Biochemist: The target is the S1 motif domain of polyribonucleotide nucleotidyltransferase from Thermus thermophilus: GEIYEGTVTRITPFGAFISLFPGTEGLLHISQIAPGRVERVEDHLKVGDVIKVKVHRIDERGKIDLIRP

The starting binder is an antibody Fv, numbered sequentially along each chain: VH: QVQLVQSGAEVKKPGSSVKVSCKASGYTFTYYSINWVRQAPGQGLEWMGRIVPYYDEADYNGKFKGRVTITADKSTSTAYMELSSLRSEDTAVYYCAREKIGTYSLDYWGQGTLVTVSS VL: DIVMTQTPLSLPVTPGEPASISCRSSKSLVSSSGNSLLYWYLQKPGQSPQLLIYQASKRASGVPDRFSGSGSGTDFTLKISRVEAEDVGVYYCAQNLQVPMTFGGGTKVEIK

Predicted complex (target, then binder):
Amino acid sequence: GEIYEGTVTRITPFGAFISLFPGTEGLLHISQIAPGRVERVEDHLKVGDVIKVKVHRIDERGKIDLIRP
Amino acid sequence: QVQLVQSGAEVKKPGSSVKVSCKASGYTFTYYSINWVRQAPGQGLEWMGRIVPYYDEADYNGKFKGRVTITADKSTSTAYMELSSLRSEDTAVYYCAREKIGTYSLDYWGQGTLVTVSS
Amino acid sequence: DIVMTQTPLSLPVTPGEPASISCRSSKSLVSSSGNSLLYWYLQKPGQSPQLLIYQASKRASGVPDRFSGSGSGTDFTLKISRVEAEDVGVYYCAQNLQVPMTFGGGTKVEIK
Repeated sequence: GEIYEGTVTRITPFGAFISLFPGTEGLLHISQIAPGRVERVEDHLKVGDVIKVKVHRIDERGKIDLIRP
Repeated sequence: QVQLVQSGAEVKKPGSSVKVSCKASGYTFTYYSINWVRQAPGQGLEWMGRIVPYYDEADYNGKFKGRVTITADKSTSTAYMELSSLRSEDTAVYYCAREKIGTYSLDYWGQGTLVTVSS
Repeated sequence: DIVMTQTPLSLPVTPGEPASISCRSSKSLVSSSGNSLLYWYLQKPGQSPQLLIYQASKRASGVPDRFSGSGSGTDFTLKISRVEAEDVGVYYCAQNLQVPMTFGGGTKVEIK
């Protein structure tokens, strides 16, 4: 639930992977990238961007779901 | 191949509730929004709401005044639409449809579920 | 809510002839990316709706090239260059720029 500054490491059609700490990565789904209709993730984020995110949940396999604060 | 399979037809009394299921297969369920659209006999299409299963976030058509609840079960890849306080004018075929990422088109539709509300 | 106005309501056609359906929105459907978030669906008798055209002019997978969409902003057209018997049904335009998603009233295409 805490807010982190994370670095975009990879862009996909469904979202962006964000590094929170070395070895710790989560997915920010396209629906949370920006307000309104986001058509392409790469129009809004690029690899290397630093953004604020919040941990929404960690699933049973340890995958981290991110949201915007 | 993408499939959306809905629960069977229901007959309901006024004032009751109905919950229609929509089981998705052939794609990563959590990445795509599921929309609910209904069609009264002889009428056009009416959007009811949608859910982003990744976050369990739903948006609704305000026309329904909070009578509609849309949920998702990620473990079974199933979306649900519940309509409460049923009236005769809620008699309709209820469809679920997948929203394609980025284009916002409804590219795959379920077979429809007839809900009949009668006294 | 964005109102979608579709004309004509009914469109009897002779096979092999062209058909044209108009859709107008009460508000511009242009997204921040410059695309018009306008869609065409066909509902054949006894079937679920199926996607024909997305973002005003792009054909969905498997849709024959006799179907074409055009327009931007508020004024849109679906054309069928040569109507075939399998094209009968009700055609709906829809916007998905904003909540709630809204549909036009439908155009029933039938063989005369």

How does it sit?

Structural biologist: All structures and binding changes here are computed, with nothing measured in the lab. Heavy Y31 rests on target F14 and L27, and heavy I101 on target F14 and I30. Heavy Y54 and Y55 cover the strands around target H29 and L66. Heavy Y104 lies along the target loop from R37 to E39, where light N96 hydrogen-bonds to R37, and light S31, S33 and N35 to E39.

Biochemist: Would heavy Y55L with heavy D56G hurt the binder's grip?

Structural biologist: No, predicted binding holds steady, and the start remains the working design. Heavy Y55 hydrogen-bonds to the target backbone at H29 and L66 and packs against both, plus Q32, H56 and I67. Leucine packs only against target Q32, while the glycine grazes target R57. New hydrogen bonds, from the leucine's backbone to target H56 and from heavy Y54 to target L66, may compensate.

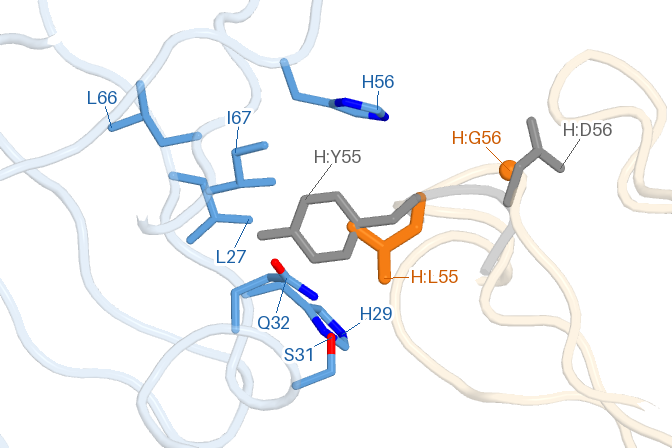
Heavy Y55L and D56G near target H29, Q32 and H56, with old side chains gray, new ones orange and target residues blue. The close-ups each come from a single predicted structure, whose polar contacts are dashed; the text follows the consensus of the predictions, so the two can differ.

Biochemist: After heavy Y55W, how well does it bind?

Structural biologist: Less well, by prediction, so tyrosine stays. Tryptophan covers the same residues and hydrogen-bonds to target S31, but loses the bonds to the target backbone. Its larger ring apparently cannot replace the tyrosine hydroxyl.

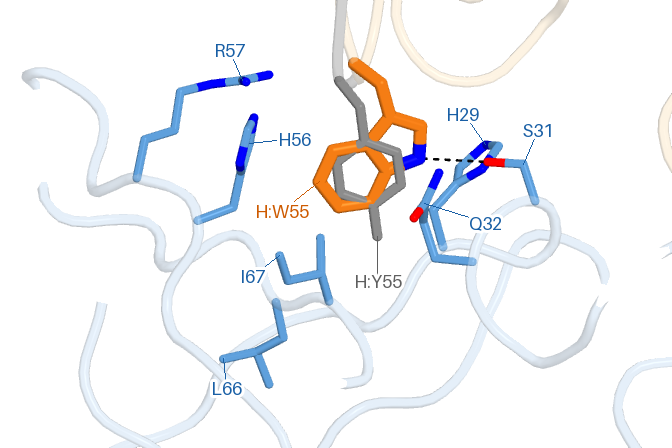
Heavy Y55W with target H29, S31 and L66.

Biochemist: Might heavy A58T with light S33R bind more poorly?

Structural biologist: No, it is predicted to bind better and becomes the working design. Light S33 hydrogen-bonds to target E39, whereas the longer arginine lies against target E39 and R40 and forms a salt bridge with target D43. Heavy 58 makes no lasting contact either way, though heavy E57 gains a hydrogen bond to target Q32. The salt bridge may outweigh repulsion from target R40, but neither substitution is tested alone.

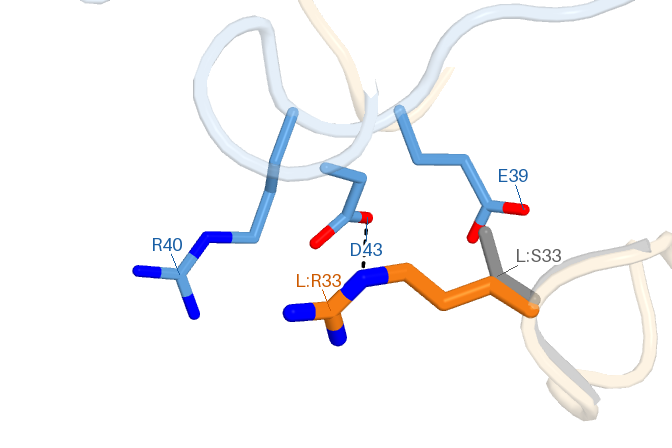
Light S33R with target E39, R40 and D43.

Biochemist: What is the impact of heavy Y54N with light N35Q?

Structural biologist: Predicted binding strength falls sharply, and the pair is dropped. In the working design, heavy Y54 rests on target L27, H29 and D65, hydrogen-bonding to D65 and the L27 backbone, while light N35 bonds to target E39. The variant cannot be placed reliably, so losing the ring is only a possible cause.

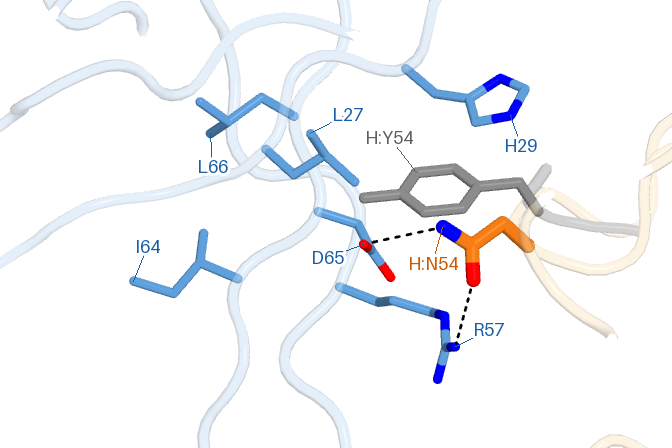
Heavy Y54N with target L27, H29 and D65.

Biochemist: Would light Q98D weaken the grip?

Structural biologist: No, binding is expected to hold steady, and glutamine stays. Both side chains only brush target R37, probably too lightly for a negative charge to help.

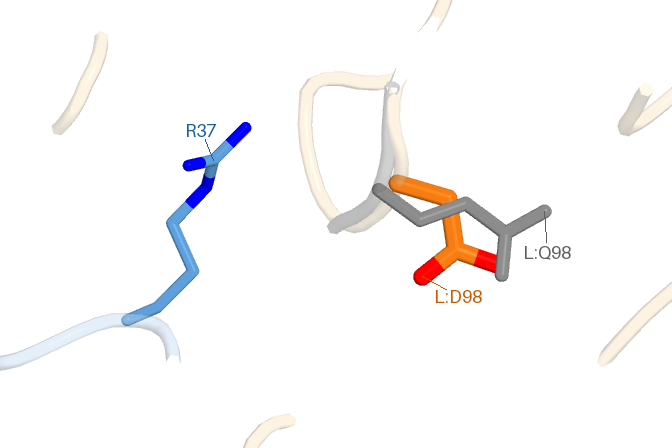
Light Q98D with target R37.

Biochemist: How well does it bind after heavy Y31Q and heavy Y55D?

Structural biologist: Far less well in the prediction, so neither is kept. The pair removes the ring against target F14 and L27 and the ring against target H29, L66 and I67. Smaller polar groups plausibly cover these partly hydrophobic surfaces poorly, but no dependable structure emerges to show it.

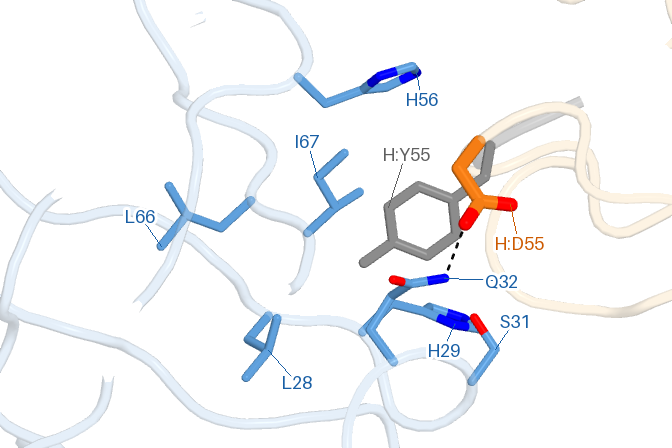
Heavy Y55D with target H29, L66 and I67.

Biochemist: Might heavy Y31S with light N35K bind more poorly?

Structural biologist: Yes, much poorer binding is expected, and the working design stands. Serine seems too small to cover target F14 and L27, and lysine, despite its complementary charge, may not reproduce asparagine's hydrogen bond to target E39. The variant's placement is uncertain, and either substitution could be responsible.

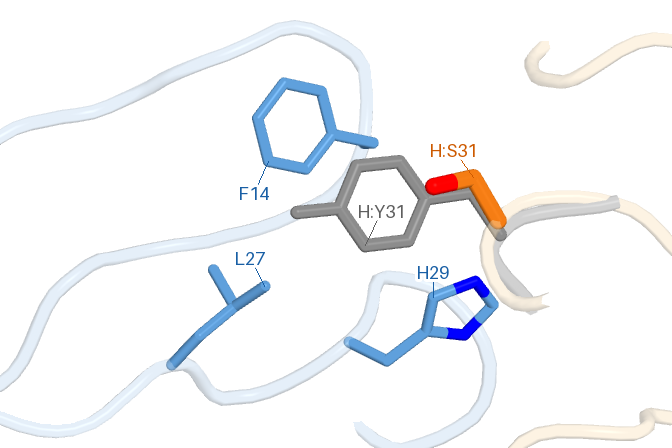
Heavy Y31S, laid onto the earlier design's pose, with target F14, L27 and H29.

Biochemist: What do heavy Y54D and heavy Y104G do to binding strength?

Structural biologist: It is predicted to drop steeply, so both are discarded. Aspartate would bring negative charge near target D65. Glycine removes the side chain that lies along target R37 to E39 and hydrogen-bonds to the V38 backbone. Either could hurt, though there is no trustworthy pose to inspect.

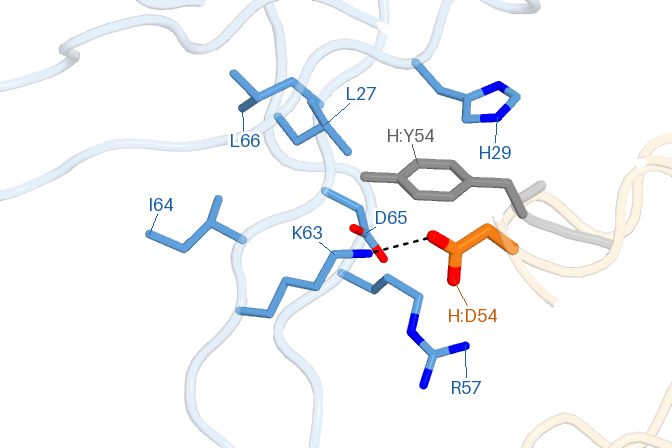
Heavy Y54D with target L27, H29 and D65.

Biochemist: Would heavy Y54F hurt the grip?

Structural biologist: No, it improves the predicted grip and joins the working design. Phenylalanine keeps the packing against target L27, H29 and D65, gives up the hydroxyl's hydrogen bonds, and gains a bond from its own backbone to target R57. The ring seems to be the useful part; the hydroxyl may not repay the cost of shedding its water.

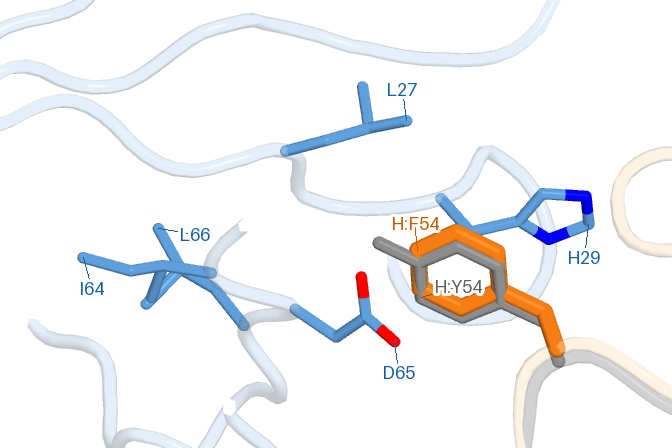
Heavy Y54F with target L27, H29 and D65.

Biochemist: After light R33N, how well does it bind?

Structural biologist: About as well, by prediction, so arginine stays. Asparagine still touches target E39, trades the salt bridge with target D43 for a hydrogen bond, and avoids the like charge of target R40. A positive charge therefore seems optional here.

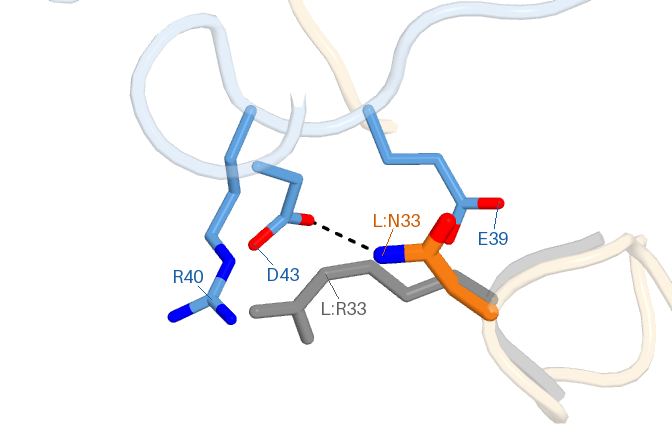
Light R33N with target E39, R40 and D43.

Biochemist: Might light N96W bind more poorly?

Structural biologist: Yes, poorer binding is expected, and asparagine is retained. The backbone hydrogen bond to target R37 survives, but the side-chain bond gives way to packing. That arginine appears better served by a small polar partner than by a bulky ring.

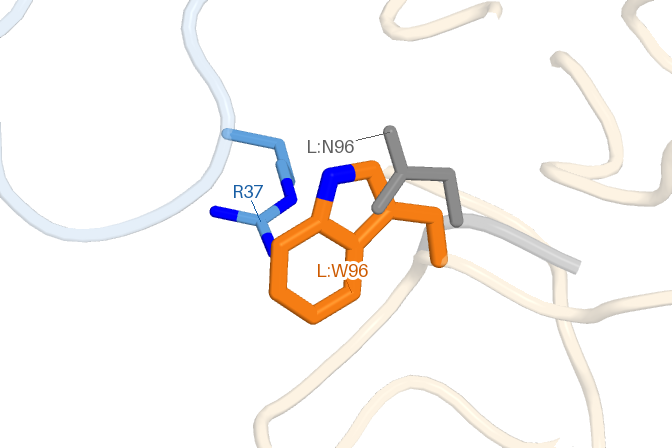
Light N96W with target R37.

Biochemist: How do heavy Y55I and heavy Y104F affect binding?

Structural biologist: Computed binding strength decreases greatly, and neither carries forward. Isoleucine touches target Q32 and H56, bonding to H56 through its backbone, but loses target H29, L66 and I67. Phenylalanine stays against target R37 and E39 but loses both packing and hydrogen bonding at V38. A new salt bridge from heavy E99 to target R37 is not enough. The missing hydroxyls may matter, though this trial cannot separate them.

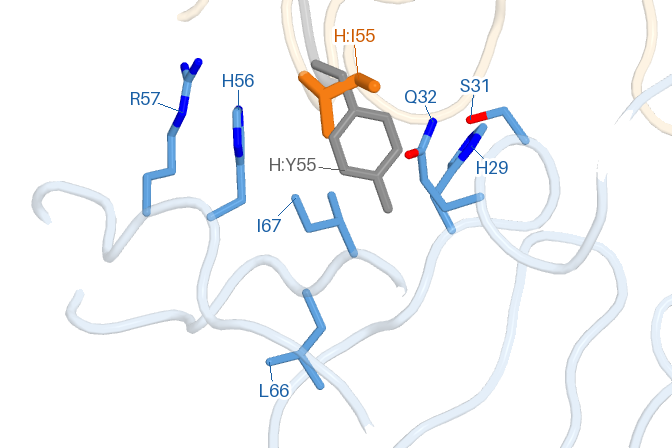
Heavy Y55I with target H29, Q32, H56 and L66.

Biochemist: Would heavy Y55P loosen the grip?

Structural biologist: Yes, it greatly weakens predicted binding and is rejected. Proline touches target Q32, H56 and I67 and gains a backbone bond to H56, but loses H29 and L66. The bonds from heavy F54 to target R57 and heavy E57 to target Q32 also vanish, suggesting that rigid proline distorts the binder's loop.

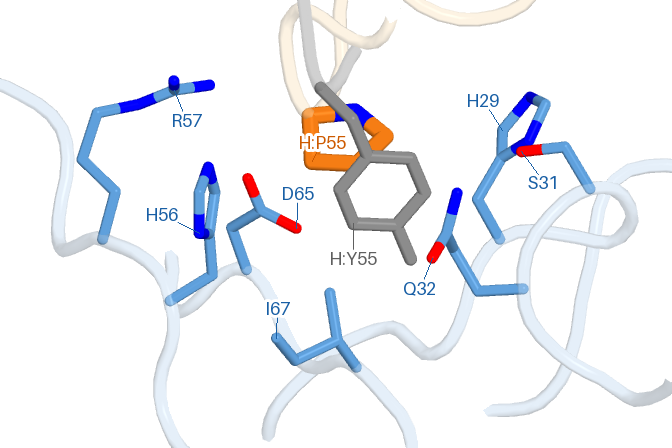
Heavy Y55P with target Q32, H56 and I67.

Biochemist: How well does it bind with heavy S33A and heavy E57L?

Structural biologist: Better, by prediction, and both enter the working design. Heavy 33 has no persistent target contact before or after. Leucine only grazes target Q32, to which glutamate hydrogen-bonds, and heavy V52 regains the packing against target S31 seen at the start. These contacts do not clearly explain the gain or say which substitution supplies it.

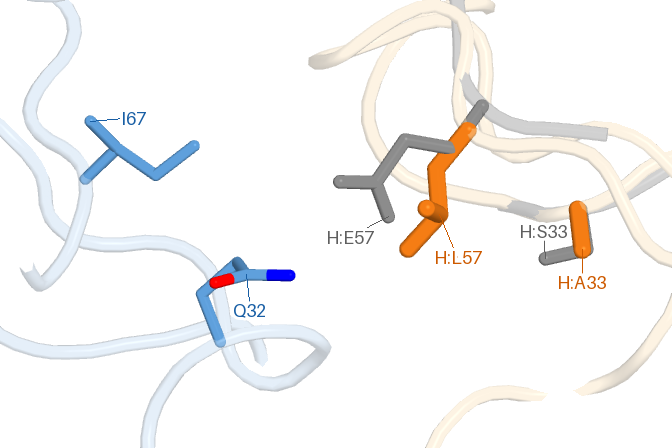
Heavy E57L and S33A with target Q32 and I67.

Biochemist: Might light S31N bind more poorly?

Structural biologist: Yes, weaker binding is expected, so serine stays. Both residues hydrogen-bond to target E39, and light R33 even gains a salt bridge to it, so the contacts leave this loss unexplained.

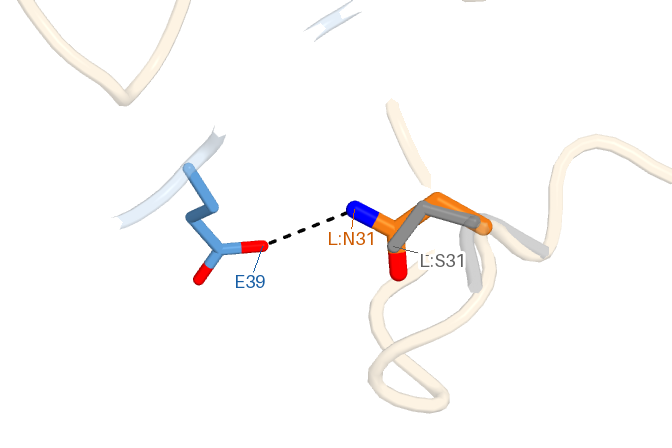
Light S31N with target E39.

Biochemist: What is the impact of heavy Y104W with light N96D?

Structural biologist: Predicted binding strength falls a long way, and neither is adopted. Tryptophan adds bulk and lacks the hydroxyl that reaches the backbone of target V38. Aspartate could attract target R37, but replaces an asparagine already bonded to it. With no reliable pose, the cause stays open.

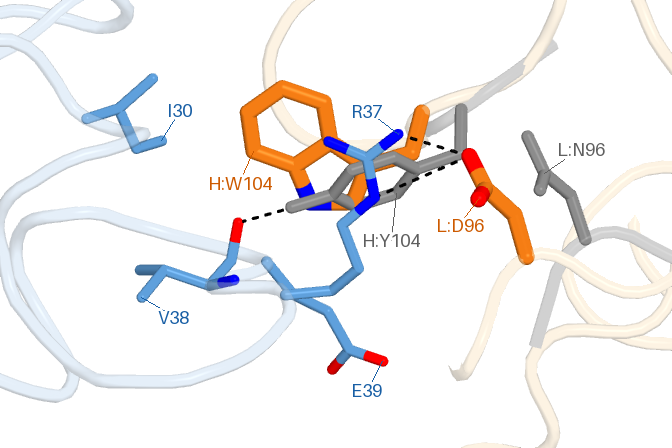
Heavy Y104W and light N96D with target R37, V38 and E39.

Biochemist: Which design comes out best overall?

Structural biologist: The one carrying heavy S33A, Y54F, E57L and A58T with light S33R. Its interface is confidently modelled, and it is predicted to bind far better than the start: VH: QVQLVQSGAEVKKPGSSVKVSCKASGYTFTYYAINWVRQAPGQGLEWMGRIVPFYDLTDYNGKFKGRVTITADKSTSTAYMELSSLRSEDTAVYYCAREKIGTYSLDYWGQGTLVTVSS VL: DIVMTQTPLSLPVTPGEPASISCRSSKSLVSSRGNSLLYWYLQKPGQSPQLLIYQASKRASGVPDRFSGSGSGTDFTLKISRVEAEDVGVYYCAQNLQVPMTFGGGTKVEIK

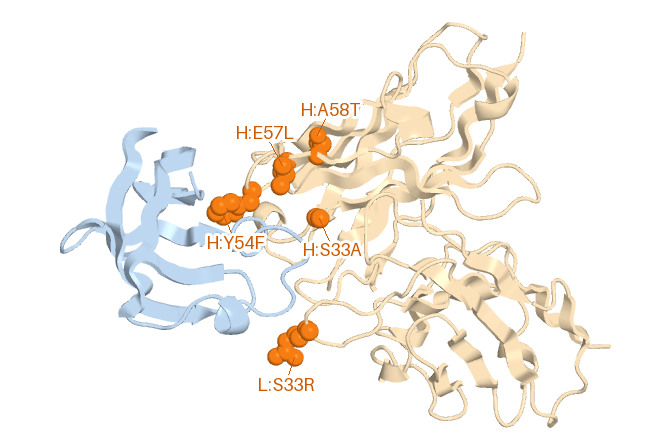
The whole final complex, with the target pale blue, the binder pale orange and side chains that differ from the start as orange spheres.

Biochemist: What does this target want from a binder?

Structural biologist: The predictions favor aromatic cover across target F14, L27, H29 and L66: tyrosine at heavy 31, phenylalanine at heavy 54, and tyrosine at heavy 55, whose hydroxyl reaches the target backbone. Heavy Y104 similarly holds the target loop at V38, although the evidence for heavy 31 and 104 comes only from paired substitutions.

Around that charged loop they favor polar partners: light N96 for target R37, light S31 and probably N35 for target E39, and arginine or asparagine at light 33 to reach target D43.

They disfavor tryptophan at heavy 55 or light 96, proline at heavy 55, and asparagine at light 31. Removing an interface ring also looks risky: every such variant is predicted to bind far worse except heavy Y55L with D56G, where new hydrogen bonds may make up the loss.